The starting design was a nanobody that sat against a DUF5655 domain-containing protein from Actinomycetes, with its CDR1 and CDR2 loops laid over the target's strands and nearby loops.

Target sequence: MAQQRPASAESTPEQVFSNSPERLRIYEAVGRALSGAVPATVHTTISQVAFRNRRGFAYVWNPRRHLKTDVPAVLSIVLPRRLESSRFKEIVHPSPGVWMHHLELRTVEDIDDEVAGWLEEAFAAAG

Starting binder: QVQLVESGGGLVQPGRSLRLSCAASGYISDFDSMAWYRQAPGKQRELVASIVFEDYIYYADSVKGRFTISRDNGKNTVYLQMNSLKPEDTAVYYCNVGNGKYWGQGTQVTVSS

A model of the two together, with the target as the first chain:
């Protein structure tokens, strides 16, 4: 029997991405990359969609809601180490053992095998 | 422009509780961390607690088990519940948003008999 979780007042990915087909296609591509590789669960807030193992390890959000930008979506990947890649717009270290890597996503093709590998490592580290 | 307004500080006796609030106005990125720092006279500012994406919560060892950070993204507000206060917790407490980008003016917490 599936466990019941409260769903009242829960946000939807459509709301997070302002019902933009472009942004939703990119978000959905992140979901497809993950569902084919790892058994992550999904939790949506008013501002982001979180992919979780025991803890959240990947977050997809709509930067236009908060910044003047033409970037459709951002993927934030959490690891206990700093990744070596110039692809990240910003890498921050907000607390010991937490490295937050922000990847701008402009097309679904940005979610390639390299990104999938980072997501698998992040999933495993969030266990 | 982001403005941070802290509230809830004050003078309390040891063992009592306070709840700090920090309300952010203006444009706030939801990917940003929210945190509380404190600075006692003559000491460096230290990280007390932080919360990122509601999943990654950190506490300084000196406050673990006594302090609880939480956030309400619907109100752009971060809270610090401070229980079992000790004289050593006396400091100005600063709200921080955006991993160092935005700081409040601070709210004084004084714990003494």
């Amino acid at each position: 029997m599936a466990q019941q979780r409260p769903a009242s007042a829960e946000s939807t990915p459509e709301q997070v991405f302002s019902n933009s087909p472009e942004r939703l296609r990119i978000y959905e591509a992140v979901g497809r990359a993950l569902s084919g590789a790892v058994p992550a669960t999904v939790h949506t807030t008013i501002s982001q969609v979180a992919f979780r193992n025991r803890r959240g390890f990947a977050y997809v959000w709509n930067p236009r809601r908060h910044l003047k930008t033409d970037v459709p979506a951002v993927l934030s990947i959490v690891l206990p180490r700093r990744l070596e890649s110039s692809r990240f717009k910003e890498i921050v270290h907000p607390s010991p053992g937490v490295w937050m890597h922000h990847l701008e996503l402009r097309t679904v093709e940005d979610i390639d095998d390299e990104v999938a590998g980072w997501l698998e490592e992040a999933f495993a580290a969030a266990g | 422009q982001v403005q941070l307004v802290e509230s809830g500080g004050g003078l309390v006796q040891p063992g009592r509780s306070l709840r700090l609030s920090c309300a952010a106005s203006g444009y706030i990125s939801d990917f940003d961390s929210m945190a509380w720092y404190r600075q006692a006279p003559g000491k460096q500012r230290e990280l007390v607690a932080s919360i990122v994406f509601e999943d990654y919560i950190y506490y300084a060892d000196s406050v673990k088990g006594r302090f609880t950070i939480s956030r309400d993204n619907g109100k752009n507000t971060v809270y610090l519940q401070m229980n079992s206060l000790k004289p050593e917790d006396t400091a100005v407490y600063y709200c921080n948003v955006g991993n160092g980008k935005y700081w409040g003016q601070g709210t004084q917490v004084t714990v003494s008999s």

Every structure here was predicted, and every binding outcome was calculated from those models rather than measured. Numbering runs sequentially along each chain, not by an antibody scheme. In CDR1, binder S29, D30 and F31 met target H66, S47 and W61, respectively. In CDR2, binder V52 and F53 covered target M100, while binder Y56 and Y58 rested against the surrounding loops.

Step 1 made D55G, removing a side chain that formed a salt bridge with target R52 and a hydrogen bond to Y59. The calculation strongly disfavored it. The binder could no longer be placed reliably, suggesting that the carboxylate had anchored it.

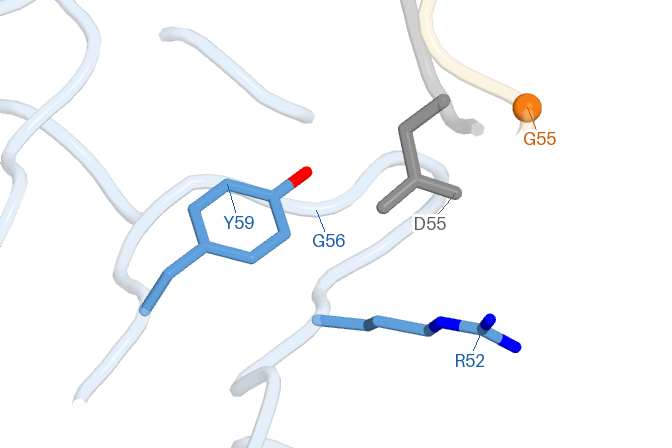
D55G beside target R52, G56 and Y59, with the old side chain gray, the new residue orange and the target residues blue. In every panel, a dashed line is a polar contact in that particular model; only those that persist from model to model count as bonds in the text.

Step 2, F53S, replaced a ring that lay against target Q48, Y59 and M100. Predicted affinity was essentially unchanged. Serine only grazed target Y59, but binder F31 picked up target Q48 and M100, and binder E54 paired with target R52, perhaps compensating.

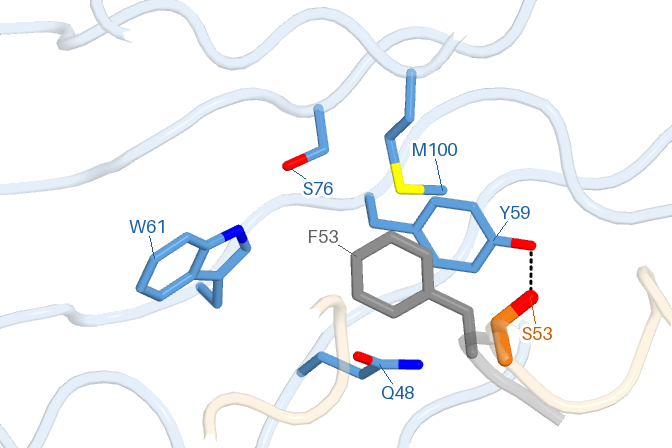
F53S among target Q48, Y59 and M100.

Step 3 exchanged the same ring for proline, F53P. The calculation showed no real preference. Proline made only glancing contact with target Q48, so a large side chain seemed dispensable here.

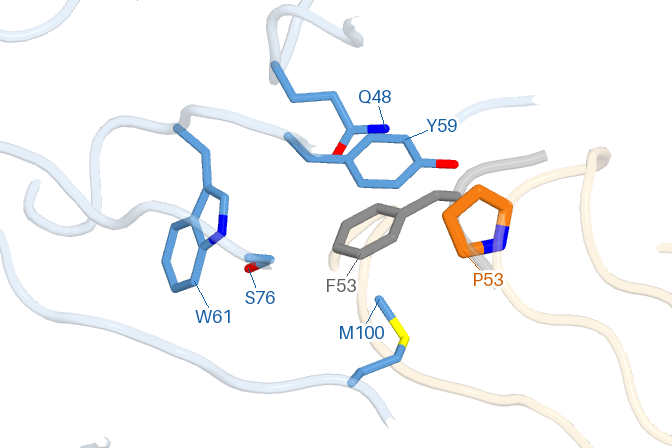
F53P with target Q48, Y59 and M100.

Step 4 combined Y27T and D30Q. The tyrosine had brushed target H66, and the aspartate had hydrogen-bonded to target S47. Expected affinity stayed about level. Threonine found no stable partner and glutamine scarcely reached S47, though new contact between binder Y56 and target M100 may have offset this.

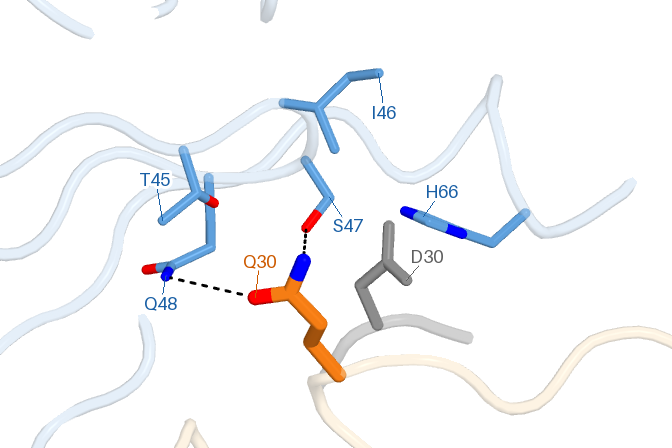
D30Q near target T45, S47 and Q48.

Step 5 paired D55E, at the link to target R52 and Y59, with Y58S, whose ring had rested on target S95 and P96. The pair was expected to reduce affinity, and the starting design remained the current lead. No dependable binding arrangement emerged. The longer acid, the missing ring or both could have been responsible.

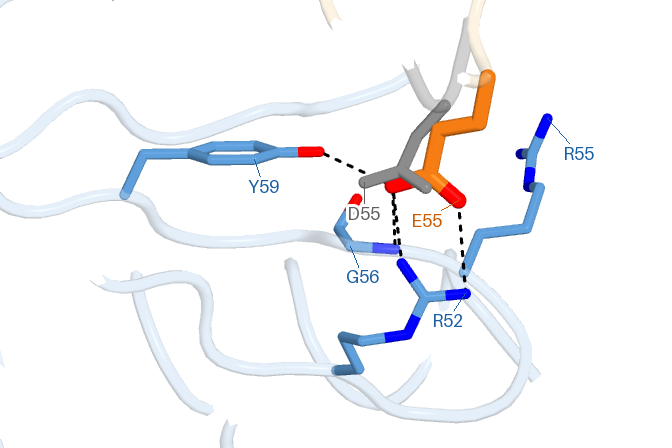
D55E beside target R52, G56 and Y59.

Step 6 made F53V, at the ring over target Q48, Y59 and M100, and N99G, at a CDR3 residue skimming target V92, H93 and P94. The calculation favored the pair, which became the current lead. Valine kept the Y59 contact, glycine grazed V92, and binder F31 spread onto target Q48, Y59 and M100. A compact hydrophobe may have made room for that ring while retaining some packing, but neither substitution was tested alone.

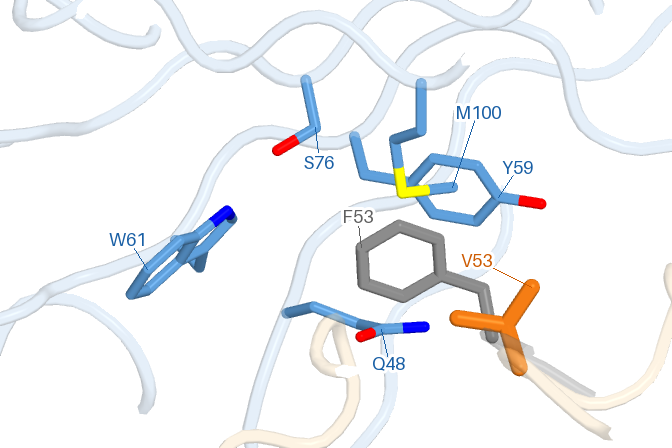
F53V among target Q48, Y59, W61 and M100.

In step 7, G99W replaced the glycine lying lightly against target V92. It was disfavored by the calculation. Tryptophan settled on target P94, while binder S33 lost its contact with that proline and binder S50 lost a hydrogen bond to its backbone. The bulky ring apparently displaced more useful interactions.

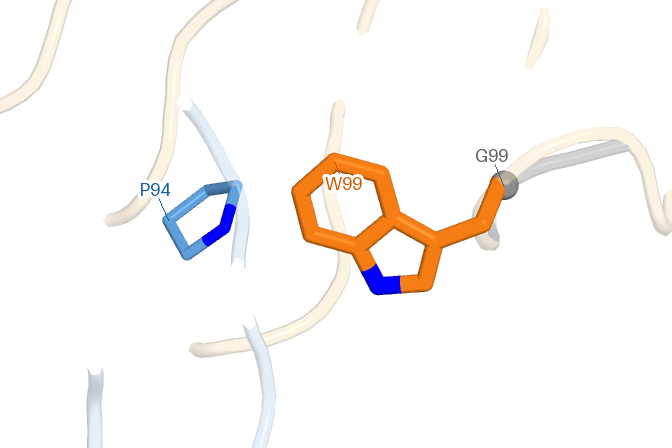
G99W beside target P94, with the old binder laid onto the new pose.

Step 8 introduced Y56R and Y58L. Binder Y56 had nestled against target R55, G56, V78 and V98, hydrogen-bonding to the G56 backbone, and binder Y58 had covered target S95 and P96. Affinity was expected to fall sharply. The model gave no trustworthy placement. Losing both rings, or bringing a positive charge near target R55, was a plausible cause.

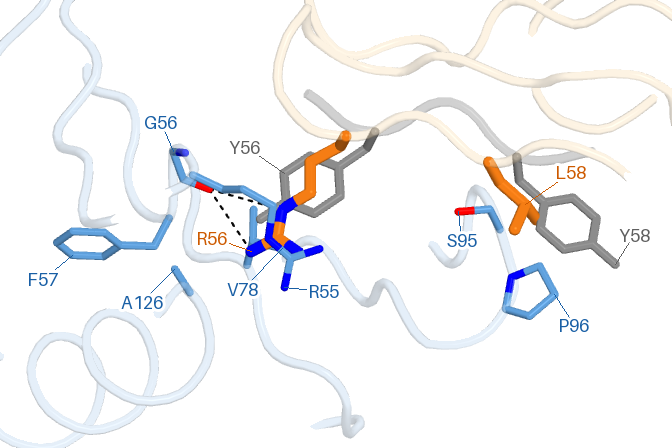
Y56R and Y58L with target R55, G56, V78, S95 and P96.

Step 9, D32W, replaced an acid lying close to the like-charged target E90. The calculation disfavored it. Tryptophan reached target L67 and H102, but the binder shifted: its F31 lost packing against target M100 and H102, and its S33 left target P94. Those losses probably outweighed any relief of repulsion.

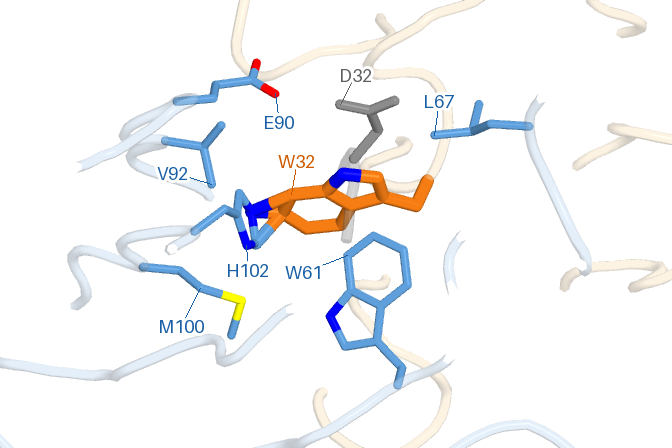
D32W near target L67, E90 and H102, with the old binder overlaid on the new pose.

Step 10, D30E, lengthened the acid that hydrogen-bonded to target S47. This was expected to enhance affinity and was carried forward. Glutamate kept the same partner, so the contacts alone did not explain the gain, although its extra methylene may have allowed better geometry.

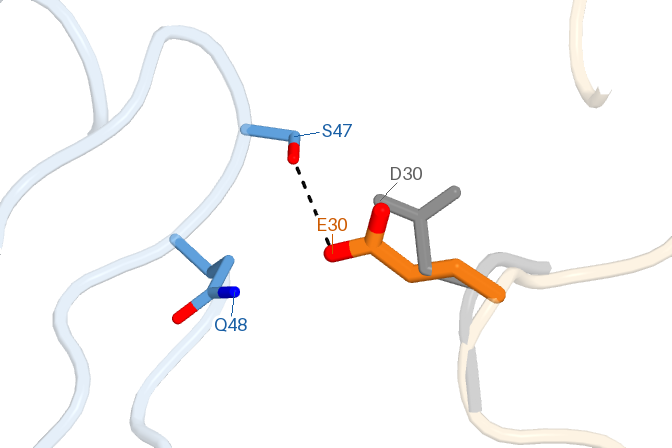
D30E beside target S47 and Q48.

Step 11 changed that S47 partner again, with E30Y. The calculation favored keeping glutamate. Tyrosine leaned on target Q48 without bonding to S47, and binder F31 lost its backbone hydrogen bond to target H102. A new bond from binder Y27 to target H66 was apparently insufficient compensation.

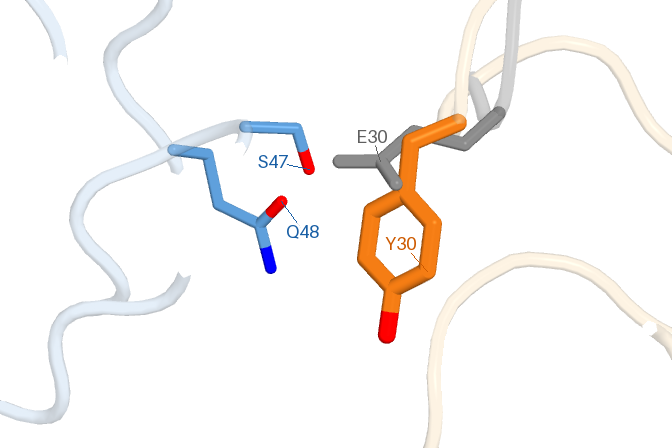
E30Y beside target S47 and Q48.

Step 12 joined S29Y, at a serine just reaching target W61, with V53L, at the valine now against target Y59 and M100. Predicted affinity hardly moved, and the current lead stood. Tyrosine packed against target W61 and H66, leucine kept Y59, and binder E30 gained target T45 and Q48. However, binder F31 withdrew from target Q48, Y59 and M100, possibly cancelling the gains.

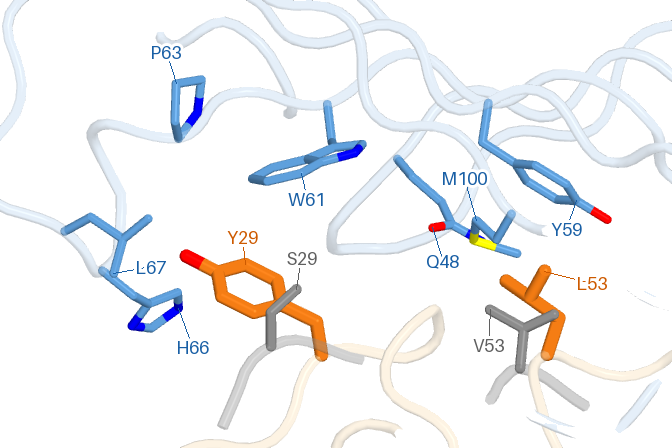
S29Y and V53L with target Y59, W61, H66 and M100.

Step 13 combined V53L with F31Y. The phenylalanine had contacted target Q48, Y59, W61 and M100, sharing Y59 and M100 with the valine. Together the substitutions were expected to reduce affinity. Leucine retained valine's partners, while tyrosine hydrogen-bonded to target Q48 and lay against W61 and H102, leaving Y59 and M100. The hydroxyl may have suited this largely hydrophobic patch poorly, though its effect was not isolated.

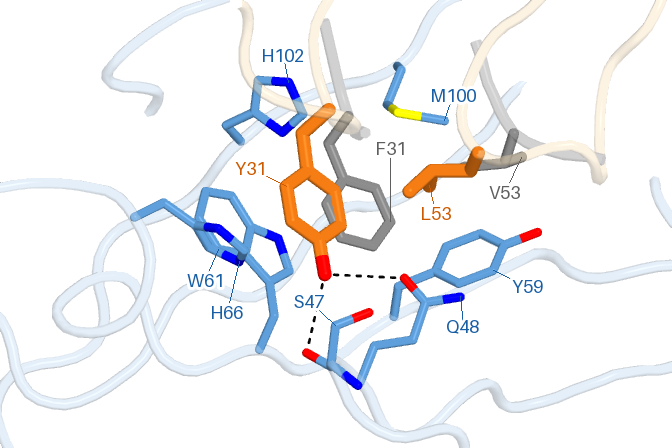
F31Y and V53L among target Q48, Y59, W61, M100 and H102.

Step 14, D55S, removed the carboxylate that engaged target R52, Y59 and the G56 backbone. It was heavily disfavored by the calculation. The binder adopted a different pose, with serine against target V92 and hydrogen-bonded to H102. As with glycine, a small neutral residue seemed unable to hold the original arrangement.

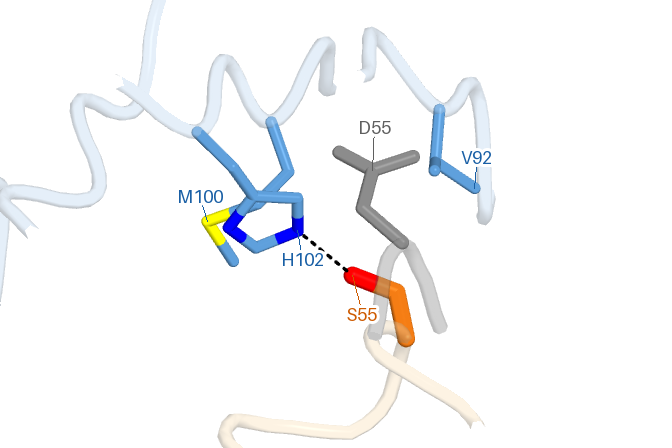
D55S near target V92, M100 and H102, with the old binder laid onto the new pose.

Step 15 made V52I where valine rested on target P94 and M100. Favored by the calculation, it became the current lead. Isoleucine touched the same residues, and its additional carbon probably filled the space between these nonpolar side chains more completely.

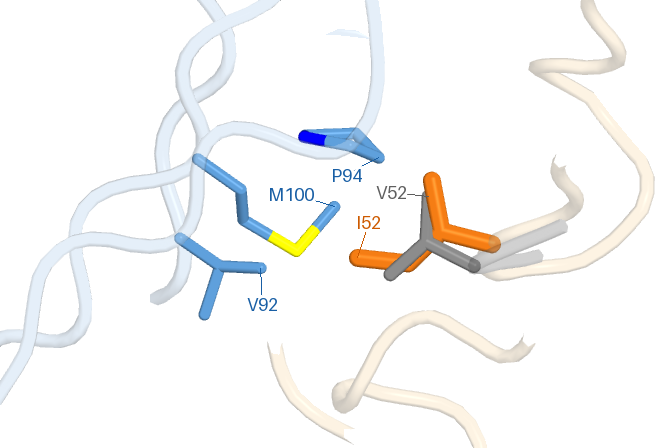
V52I with target V92, P94 and M100.

Step 16, E30D, shortened the acid bonded to target S47 back to its original length. The reversal was expected to reduce affinity. Aspartate only brushed target S47 and Q48, supporting the idea that reach mattered here.

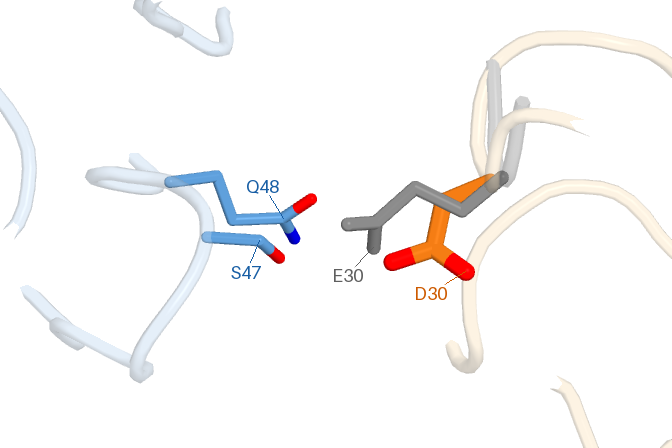
E30D beside target S47 and Q48.

Step 17 made Y27F and K101S. The tyrosine had lain on target H66 and L67, and the CDR3 lysine had formed a salt bridge with target E90. A large loss of affinity was predicted. The binder docked differently, with phenylalanine on target A9 and serine bonded to target R65. The earlier tolerance of Y27T pointed toward the lost salt bridge, but that was another background, and either change could have contributed.

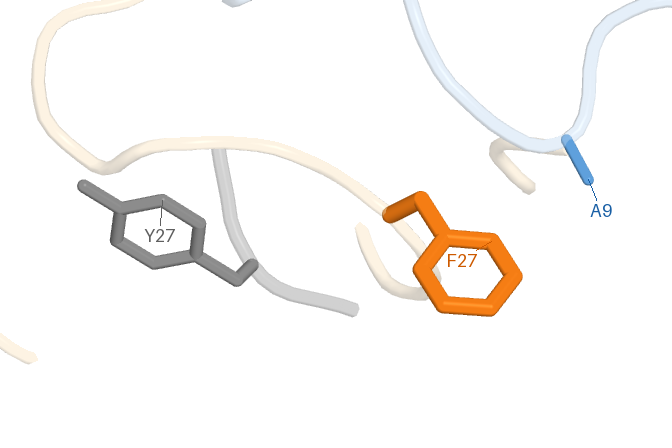
Y27F near target A9, with the old binder overlaid on the new pose.

Step 18 tried D32W on the current lead, whose aspartate still lay near target E90. The calculation strongly disfavored it. Tryptophan found no lasting partner, although binder E30 gained a bond to target Q48 and binder F31 reached target S76. These contacts did not explain so large a penalty.

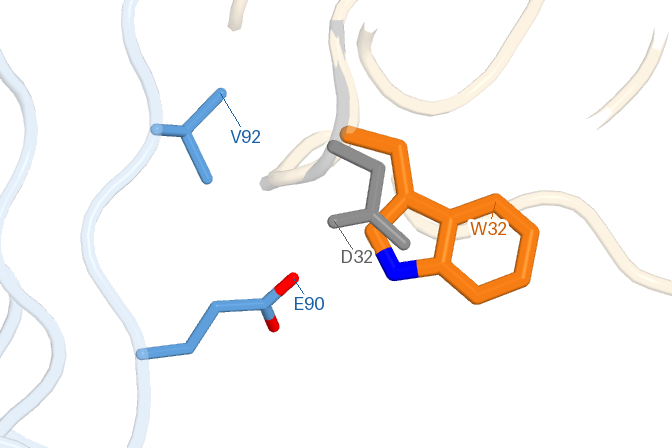
D32W with target E90 and V92.

Step 19, S50A, removed the hydroxyl that hydrogen-bonded to the backbone of target P94. This was expected to reduce affinity greatly. Alanine made no persistent contact and the binder took a different pose, suggesting that this small polar link had helped set its orientation.

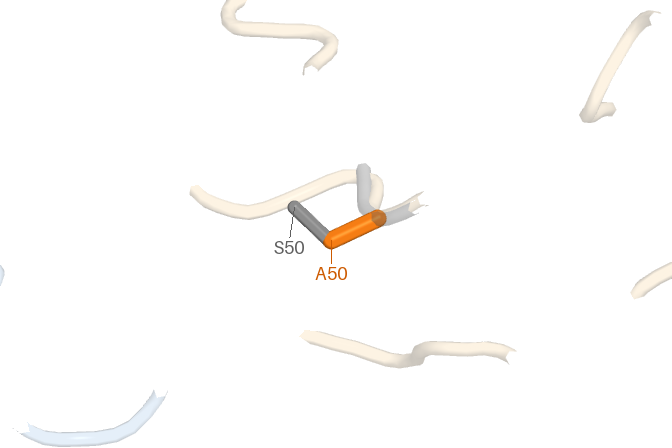
S50A, with the old binder laid onto the new pose.

The best design overall came from step 15. It carried D30E, V52I, F53V and N99G, had a confidently modelled interface, and was strongly favored over the start by the calculation.

Final binder: QVQLVESGGGLVQPGRSLRLSCAASGYISEFDSMAWYRQAPGKQRELVASIIVEDYIYYADSVKGRFTISRDNGKNTVYLQMNSLKPEDTAVYYCNVGGGKYWGQGTQVTVSS

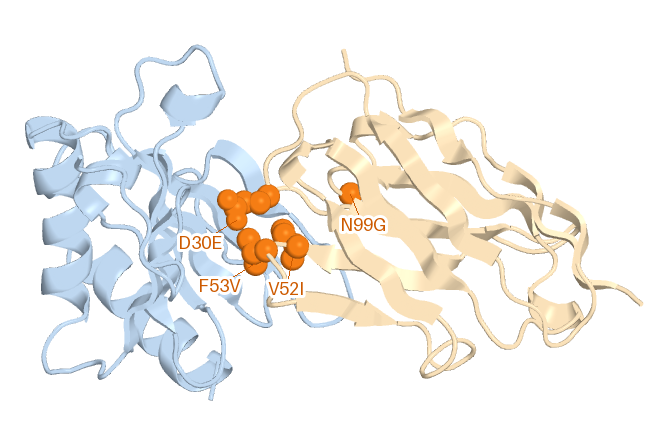
The final complex, with the target pale blue, the binder pale orange and the side chains changed from the start as orange spheres.

For this target, the predictions favored a hydrophobic center held in place by specific polar contacts. At the center, binder F31 covered target Y59, W61 and M100, and isoleucine at binder position 52 met target P94 and M100. Binder position 53 was permissive, with valine favored in combination with G99. The apparent anchors were binder D55, against target R52 and Y59, and binder S50, against the target P94 backbone. Glutamate was the best residue tried at binder position 30, facing target S47.

On the less direct evidence of paired substitutions, the predictions also favored keeping binder Y56 and Y58 on the target loops, binder Y27 by target H66, binder K101 opposite target E90, and phenylalanine over tyrosine at binder position 31. They argued against stripping either anchor of its polar group, and against tryptophan at binder positions 32 and 99 or tyrosine at 30, where any contacts made by the larger ring came with losses elsewhere.